# Nanobody changes against molybdenum cofactor biosynthesis protein MoaE

Target, MoaE from Chloroflexota: MEIVIQLTEQPLQREQLVAAVAHSSLGGIVIFEGVVRDNARGKQVRYLEYDVYKEMAEEQIRAIVITAGEKWGVERVAVAHRTGRLEIGEASVIIVVGTPHRAEAFEACRYIIDTLKATVPIWKKEVATNGEEWVEG

Starting nanobody, numbered sequentially: QVQLVESGGGLVQAGDSLRLSCAASGRTSSINIMGWFRQAPGKERERVASIVIITGSTDYADSVKGRFTISRDNAKRTLYLQMNTLKPEDTAVYYCAAKDSDDEEYWGQGTQVTVSS

Folding the sequences together gives this model.
């Protein structure tokens, strides 16, 4: 099983992650992308900052992916999550799952994102523009 | 809906210990991760410790590692932070936080901890 795990302060590279998973033997590729929205909790948000303990999070994500491989025969997986600051509209997480047939790709992708949300301590901080620089309306 | 109520804050001297509690109520069965954060005057809120409910796995900020211990009591649905060897730099409002299966975050109102030299 080919595994790519990326915790990075840089914008996530969807095309690179898909390319890492794509293979001529795989007929099913499922992509999940979580994107930052501008209207969380009824407030104007300028950007988000993710607080992640990278070494622990990488180990936990790897264990999740390995379990998905055991359950659904997943052959190629990429999991990328932003750390630090990201802007509205940027992807906070991208998961790409490649399998021979589509059913396992959907099931494994759902398992990976749900388990990541449930067991990997990634916290978000909403950061507002300081002082009188708040965007109105 | 999840409600979090912190207690146990107060004024202590450097070197003392203090135990914070966070009572969780409401629809708590979907809570996956809990943690403690703190915010000192004029500073950004920072993560102190987290615990994953289903695995019991914990993590700590470097500034508190070895001195603070996060734990929980499943029966009482209570999160704890044991704070040992307190320093003036630990002075802050401490917040309990929880994250549910839909990635929604819930926050308490905070409890003041003041450590005098």
């Amino acid at each position: 099983m080919e595994i790519v795990i990326q915790l990075t302060e840089q914008p996530l590279q969807r095309e690179q992650l898909v390319a890492a998973v794509a293979h001529s033997s795989l007929g099913g590729i499922v992509i999940f992308e979580g994107v930052v929205r501008d209207n969380a909790r009824g407030k104007q948000v300028r950007y988000l900052e993710y607080d992640v303990y990278k070494e622990m999070a990488e180990e936990q994500i790897r264990a999740i992916v390995i379990t998905a491989g055991e359950k659904w025969g997943v052959e190629r997986v990429a999991v990328a999550h932003r750390t630090g600051r990201l802007e509205i509209g940027e992807a906070s997480v991208i998961i790409v799952v490649g399998t021979p047939h589509r059913a396992e790709a959907f099931e494994a992708c759902r398992y990976i994102i749900d388990t990541l949300k449930a067991t990997v301590p990634i916290w978000k901080k909403e950061v507002a523009t300081n002082g009188e620089e708040w965007v109105e309306g | 809906q999840v409600q979090l109520v912190e207690s146990g804050g107060g004024l202590v001297q450097a070197g003392d210990s203090l135990r914070l509690s966070c009572a969780a109520s409401g629809r708590t069965s979907s809570i996956n991760i809990m943690g403690w954060f703190r915010q000192a005057p004029g500073k950004e809120r920072e993560r102190v410790a987290s615990i994953v409910i289903i695995t019991g796995s914990t993590d700590y900020a470097d500034s508190v590692k070895g001195r603070f211990t996060i734990s929980r009591d499943n029966a009482k649905r209570t999160l704890y932070l044991q704070m040992n060897t307190l320093k003036p730099e630990d002075t802050a409002v401490y917040y309990c936080a929880a994250k549910d299966s839909d990635d929604e975050e819930y926050w308490g109102q905070g409890t003041q901890v003041t450590v005098s030299s």

Every structure and outcome here is a computed prediction, and no binding has been measured.

## A98S

The binder's Ala98, in CDR3, only grazes the target's Trp123. Serine is predicted to be neutral, so the starting design stays the incumbent. The candidate has no reliable pose to show what the hydroxyl does.

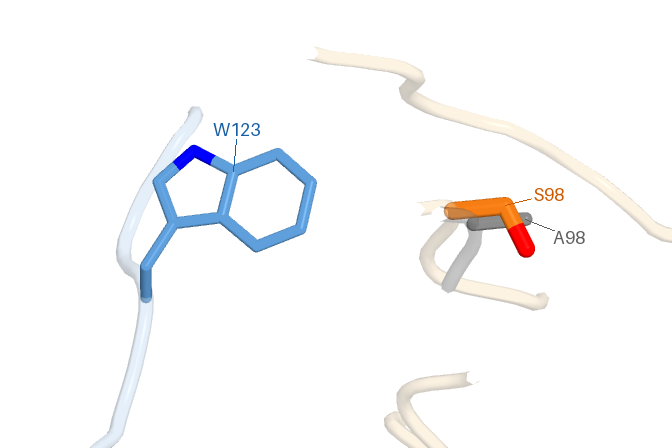
A98S beside the target's Trp123, with the old side chain gray, the new one orange and target residues blue. Dashes in these pictures mark polar contacts in a single prediction; only those that persist from model to model count as bonds in the text.

## V52Q

Val52 in CDR2 rests against Thr119 on a target helix. Glutamine here is predicted to be deleterious and is dropped. The binding mode is uncertain, but a long polar side chain may be a poor substitute for a compact hydrophobic contact.

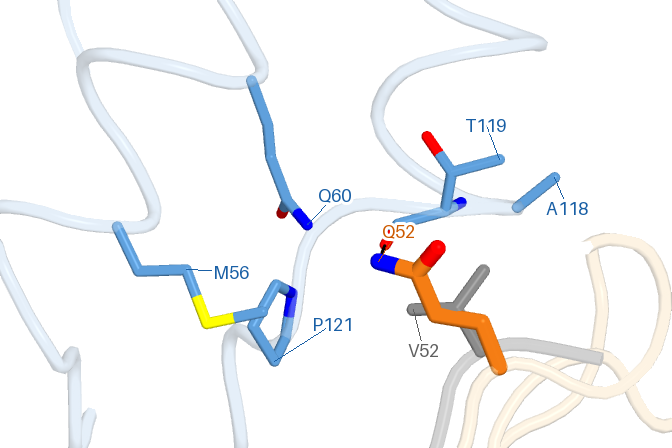
V52Q among the target's Met56, Thr119 and Pro121.

## S50G

Ser50, also in CDR2, hydrogen-bonds to the target's Trp123. The change to glycine is predicted to be deleterious, and serine stays. No dependable pose emerges, though glycine has no side chain to make that bond, which is a plausible cause.

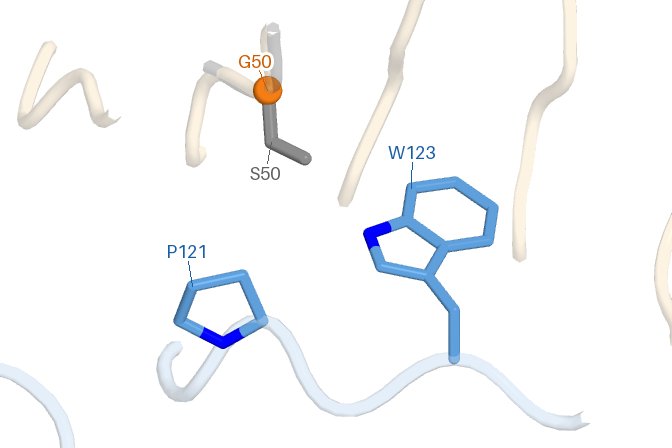
S50G laid onto the earlier design's pose, with the target's Pro121 and Trp123.

## E105Q

Glu105 in CDR3 lies against Trp123 and Lys124 on a target strand and hydrogen-bonds to the Lys124 backbone. Glutamine is predicted to be beneficial, making this candidate the incumbent.

Gln105 keeps those contacts and adds a backbone-to-backbone hydrogen bond with the target's Gly137. The amide preserves glutamate's shape without its charge, which may let CDR3 settle nearer the target's acidic Glu136.

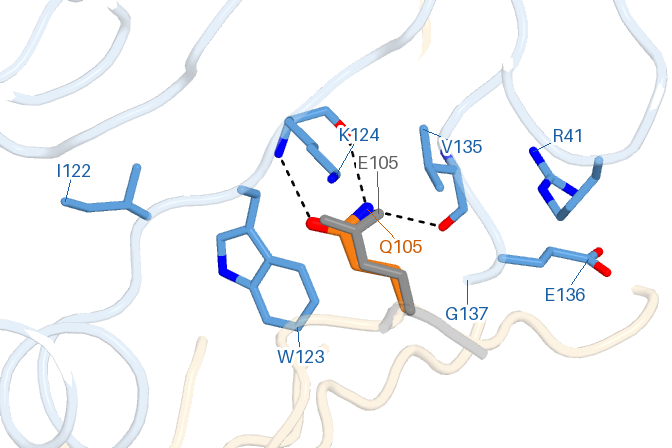
E105Q with the target's Trp123, Lys124, Glu136 and Gly137.

## S50N+I54D

In CDR2, Ser50 supplies its hydrogen bond to the target's Trp123, while Ile54 just brushes the target's Thr119. The pair is predicted to be neutral and is not kept.

Asn50 retains the bond and packs against the target's Pro121, while Asp54 finds no lasting partner. Elsewhere, the binder's Asn32 trades packing on the target's Ala118 for a bond to its backbone, and the binder's Arg47 and Asp59 reach the target's Tyr53. Given the glycine result, position 50 seems to need a small hydrogen-bonding side chain.

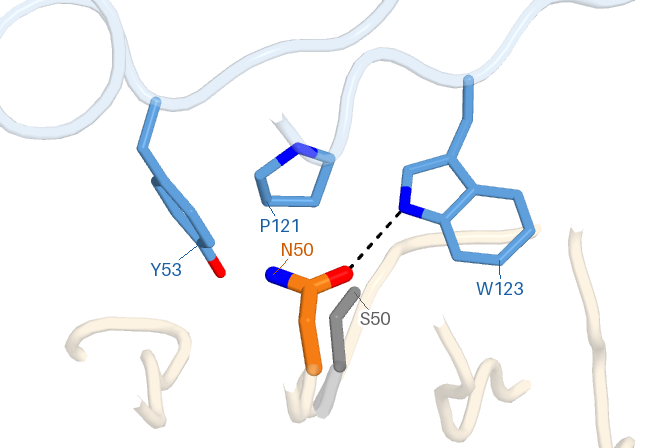
S50N near the target's Tyr53, Pro121 and Trp123.

## I33A+E104L

Ile33 in CDR1 sits against the target's Ala118, Pro121 and Trp123, whereas Glu104 in CDR3 has no consistent contact. Together the changes are predicted to be deleterious, so the incumbent stands. The candidate cannot be placed with confidence. Alanine probably leaves a gap in the hydrophobic packing, but Leu104 may also contribute.

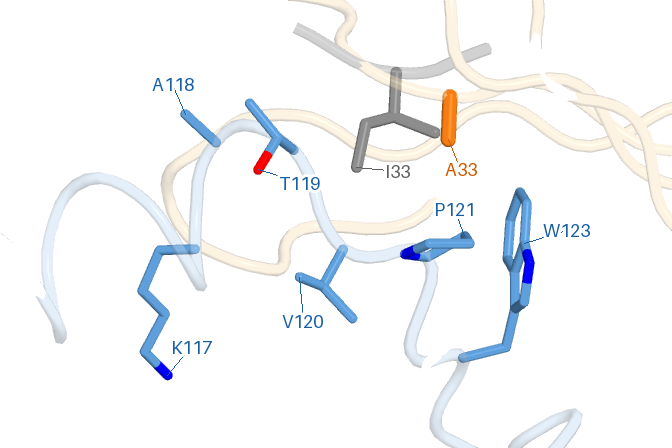
I33A facing the target's Ala118, Pro121 and Trp123.

## S101Q

Ser101 in CDR3 makes no regular contact with the target. Glutamine is predicted to be neutral and is left behind. It finds no partner either, which likely explains the result, although the binder's Arg47 picks up the target's Tyr53.

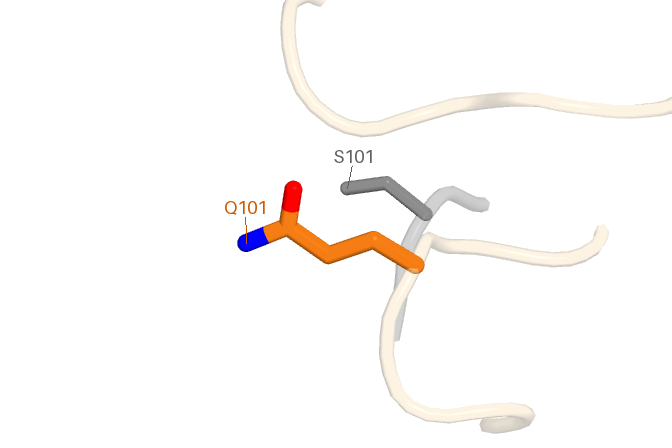
S101Q, with no target residue close enough to draw.

## M34D+K99W

Met34 in CDR1 is at the fringe of the target's Trp123. Lys99 in CDR3 packs on that ring and hydrogen-bonds to the backbone of the target's Ile122. This candidate is predicted to be strongly deleterious and is discarded.

With no trustworthy pose, either change could be responsible. Position 34 usually points into a nanobody's core, where charge is costly, and tryptophan may be too bulky to replace a flexible lysine.

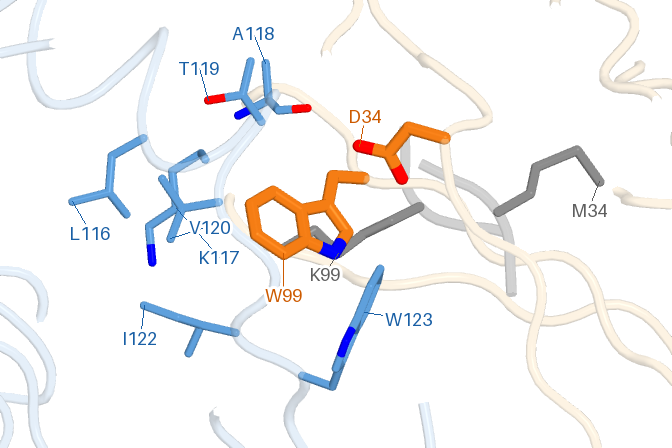
M34D+K99W near the target's Lys117, Ile122 and Trp123.

## N32L+I33W

In CDR1, Asn32 leans on the target's Ala118, and Ile33 covers the target's Ala118, Pro121 and Trp123. Changing both is predicted to be strongly deleterious, and neither change carries forward.

The model settles on no clear arrangement. Tryptophan may overfill the space that isoleucine occupies, though its effect cannot be separated from that of losing the Asn32 amide.

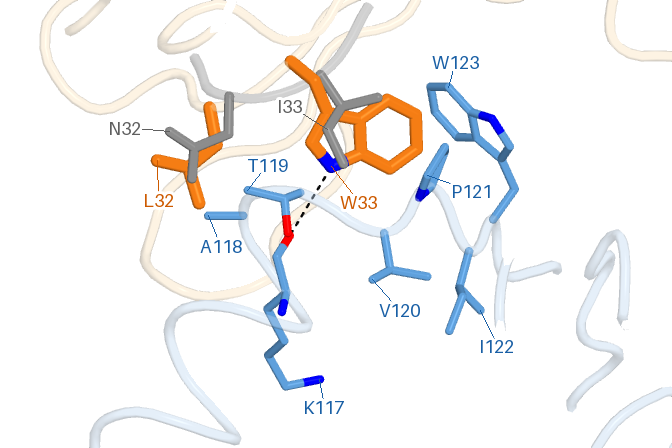
N32L+I33W against the target's Ala118, Pro121 and Trp123.

## S57T

Ser57 in CDR2 has only a glancing contact with the target's Gln60. Threonine is predicted to be neutral, leaving the incumbent in place.

Thr57 skims the target's Met56 and Gln60, probably too lightly for an extra methyl to matter. The target's Tyr53 also gains packing from the binder's Arg47 and a hydrogen bond from the binder's Ala61 backbone, without a net benefit.

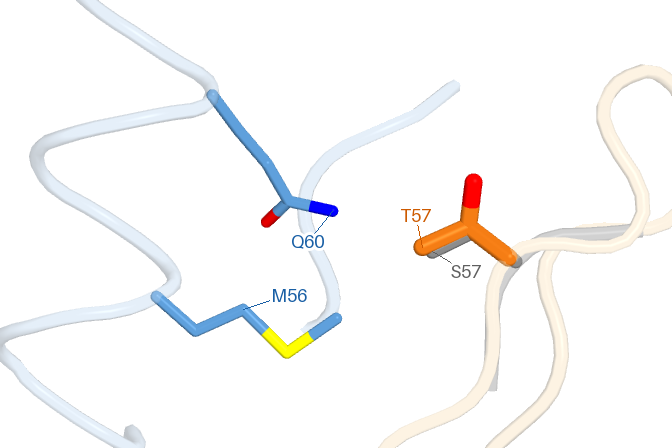
S57T beside the target's Met56 and Gln60.

## G35L+A98I

Gly35 in CDR1 and Ala98 in CDR3 each make marginal contact with the target's Trp123. Enlarging both is predicted to be strongly deleterious, so the small residues remain.

No convincing pose is found. The added bulk may crowd Trp123 or disturb the nanobody's own packing, which would fit the earlier tolerance of a small serine at position 98.

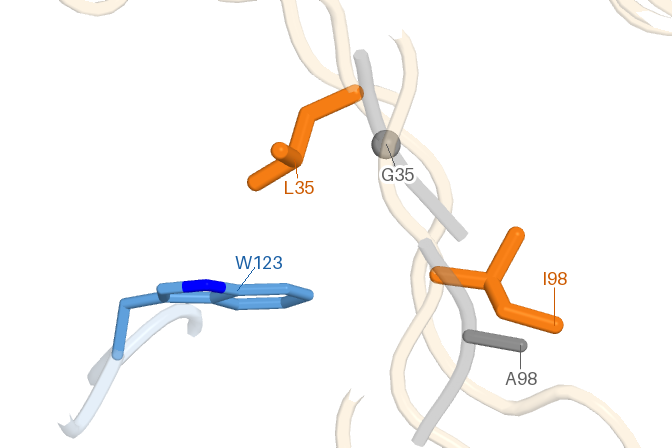
G35L+A98I around the target's Trp123.

## D59Y

Asp59 in CDR2 packs against Met56 on a target helix. Tyrosine is predicted to be beneficial, and the candidate takes over as incumbent.

Tyr59 keeps Met56, extends to the target's Pro121 and hydrogen-bonds to the target's Gln60. The binder's Arg47 also gains packing on the target's Asp51 and Tyr53. An aromatic ring likely suits methionine and proline better than a carboxylate does, while the hydroxyl offers a polar partner at the edge.

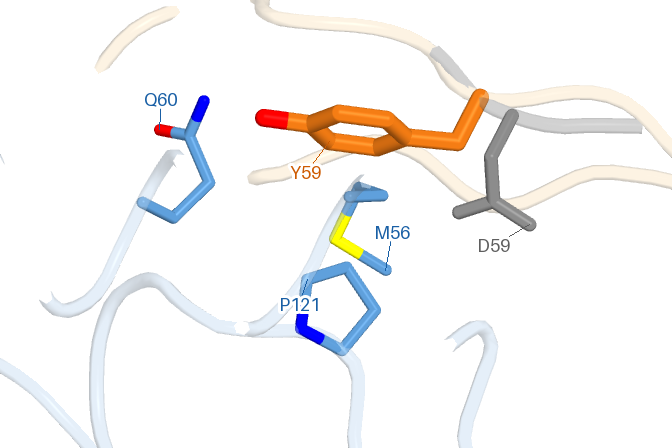
D59Y with the target's Met56, Gln60 and Pro121.

## Q105Y

In the incumbent, Gln105 packs on the target's Trp123 and Lys124, hydrogen-bonds to the Lys124 backbone, and uses its own backbone to bond with the target's Arg41. Tyrosine at this position is predicted to be deleterious, so glutamine is retained.

Tyr105 preserves the packing and the Arg41 bond but exchanges the Lys124 bond for one to the target's Ile122 backbone. The binder's Lys99 loses its hold on Ile122 and Trp123 and bonds to the target's Lys117 backbone instead. The ring appears to displace a useful neighbor.

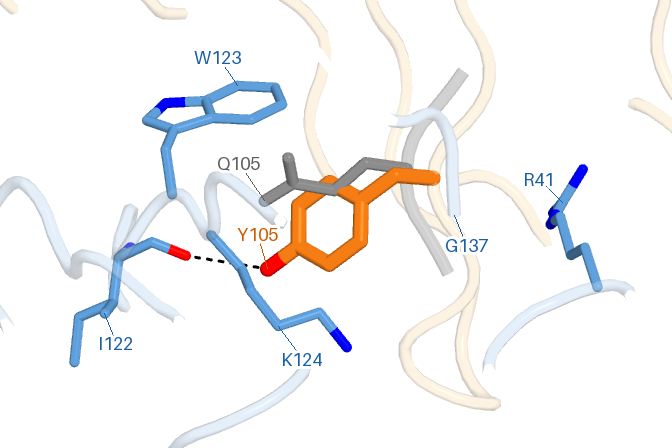
Q105Y near the target's Arg41, Ile122, Trp123 and Lys124.

## E104I+Y106W

In CDR3, Glu104 now packs against the target's Arg41 and forms a salt bridge with it, while Tyr106 has no stable target contact. The combination is predicted to be beneficial and becomes the incumbent.

Ile104 gives up Arg41 to pack on the target's Gly137, and the binder's Gln105 regains its backbone bond to that glycine. Trp106 still has no persistent partner. A closer fit along the end of the target chain may outweigh the salt bridge, but neither change can be credited alone.

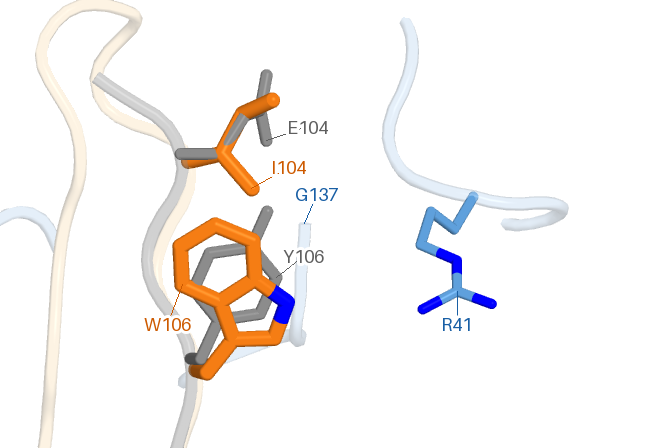
E104I+Y106W with the target's Arg41 and Gly137.

## I31V

Ile31 in CDR1 does not consistently reach the target. Valine is predicted to be neutral and is not adopted. It makes no steady contact either, so trimming a carbon probably costs the interface nothing.

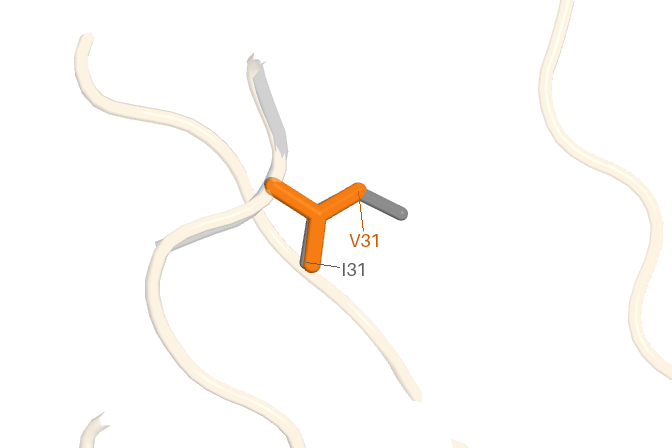
I31V, with no target residue within drawing range.

## Y59D+I104E

The binder's Tyr59 now lies against the target's Tyr53, Met56, Gln60 and Pro121, and Ile104 against the target's Gly137. Restoring both original acids is predicted to be strongly deleterious, and the incumbent holds.

Asp59 touches only Met56, and Glu104 returns to its salt bridge with the target's Arg41. The binder's Arg47 loses packing on the target's Asp51. New contacts from the binder's Val52 and Tyr60 backbone, to the target's Pro121 and Tyr53 respectively, do not compensate. Losing the ring is probably part of the cost, since D59Y helps on its own.

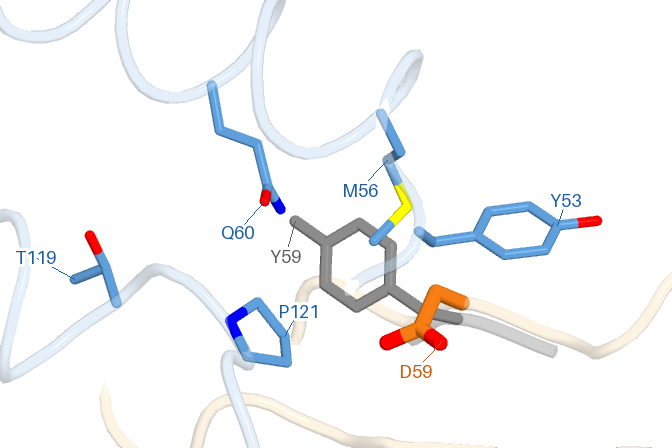
Y59D among the target's Tyr53, Met56, Gln60 and Pro121.

## What this target wants from a binder

The best design overall carries D59Y+E104I+E105Q+Y106W. It is predicted to be far better than the start, with moderate confidence in the modelled interface.

Final nanobody: QVQLVESGGGLVQAGDSLRLSCAASGRTSSINIMGWFRQAPGKERERVASIVIITGSTYYADSVKGRFTISRDNAKRTLYLQMNTLKPEDTAVYYCAAKDSDDIQWWGQGTQVTVSS

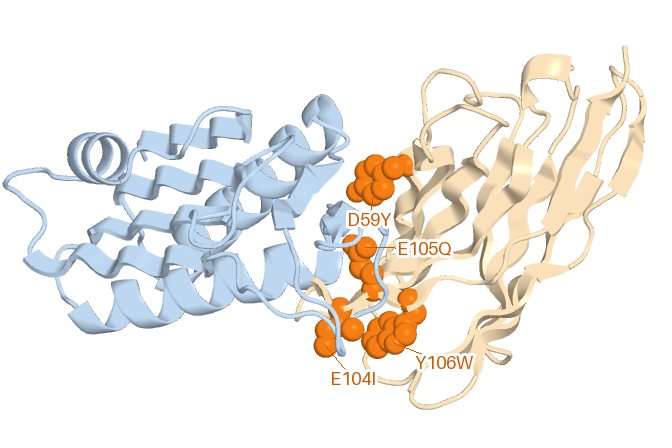
The final complex, with the target pale blue, the binder pale orange and side chains that differ from the start as orange spheres.

The modelled interface centers on the target's Trp123, surrounded by the binder's Ile33, Phe37, Ser50, Ala97, Lys99 and Gln105. At the edges, the binder's Glu44, Arg47 and Asp103 form salt bridges with the target's Lys125, Asp51 and Lys117, respectively. The binder's Phe37, Arg45 and Trp107 pack on the target's Trp134.

The predictions favor tyrosine at binder position 59, covering the target's Met56 and Pro121, and glutamine at 105, bonding to the target's Lys124 backbone. They also favor a small hydrogen-bonding side chain at 50 and compact valine at 52. Evidence from paired changes supports Ile104 with Trp106, and keeping Ile33 and Lys99.

The predictions disfavor glycine at 50, glutamine at 52, tyrosine at 105, and the paired changes that put bulk or charge near the target's Trp123. Conservative changes at peripheral binder positions 31, 57 and 101 are expected to do little.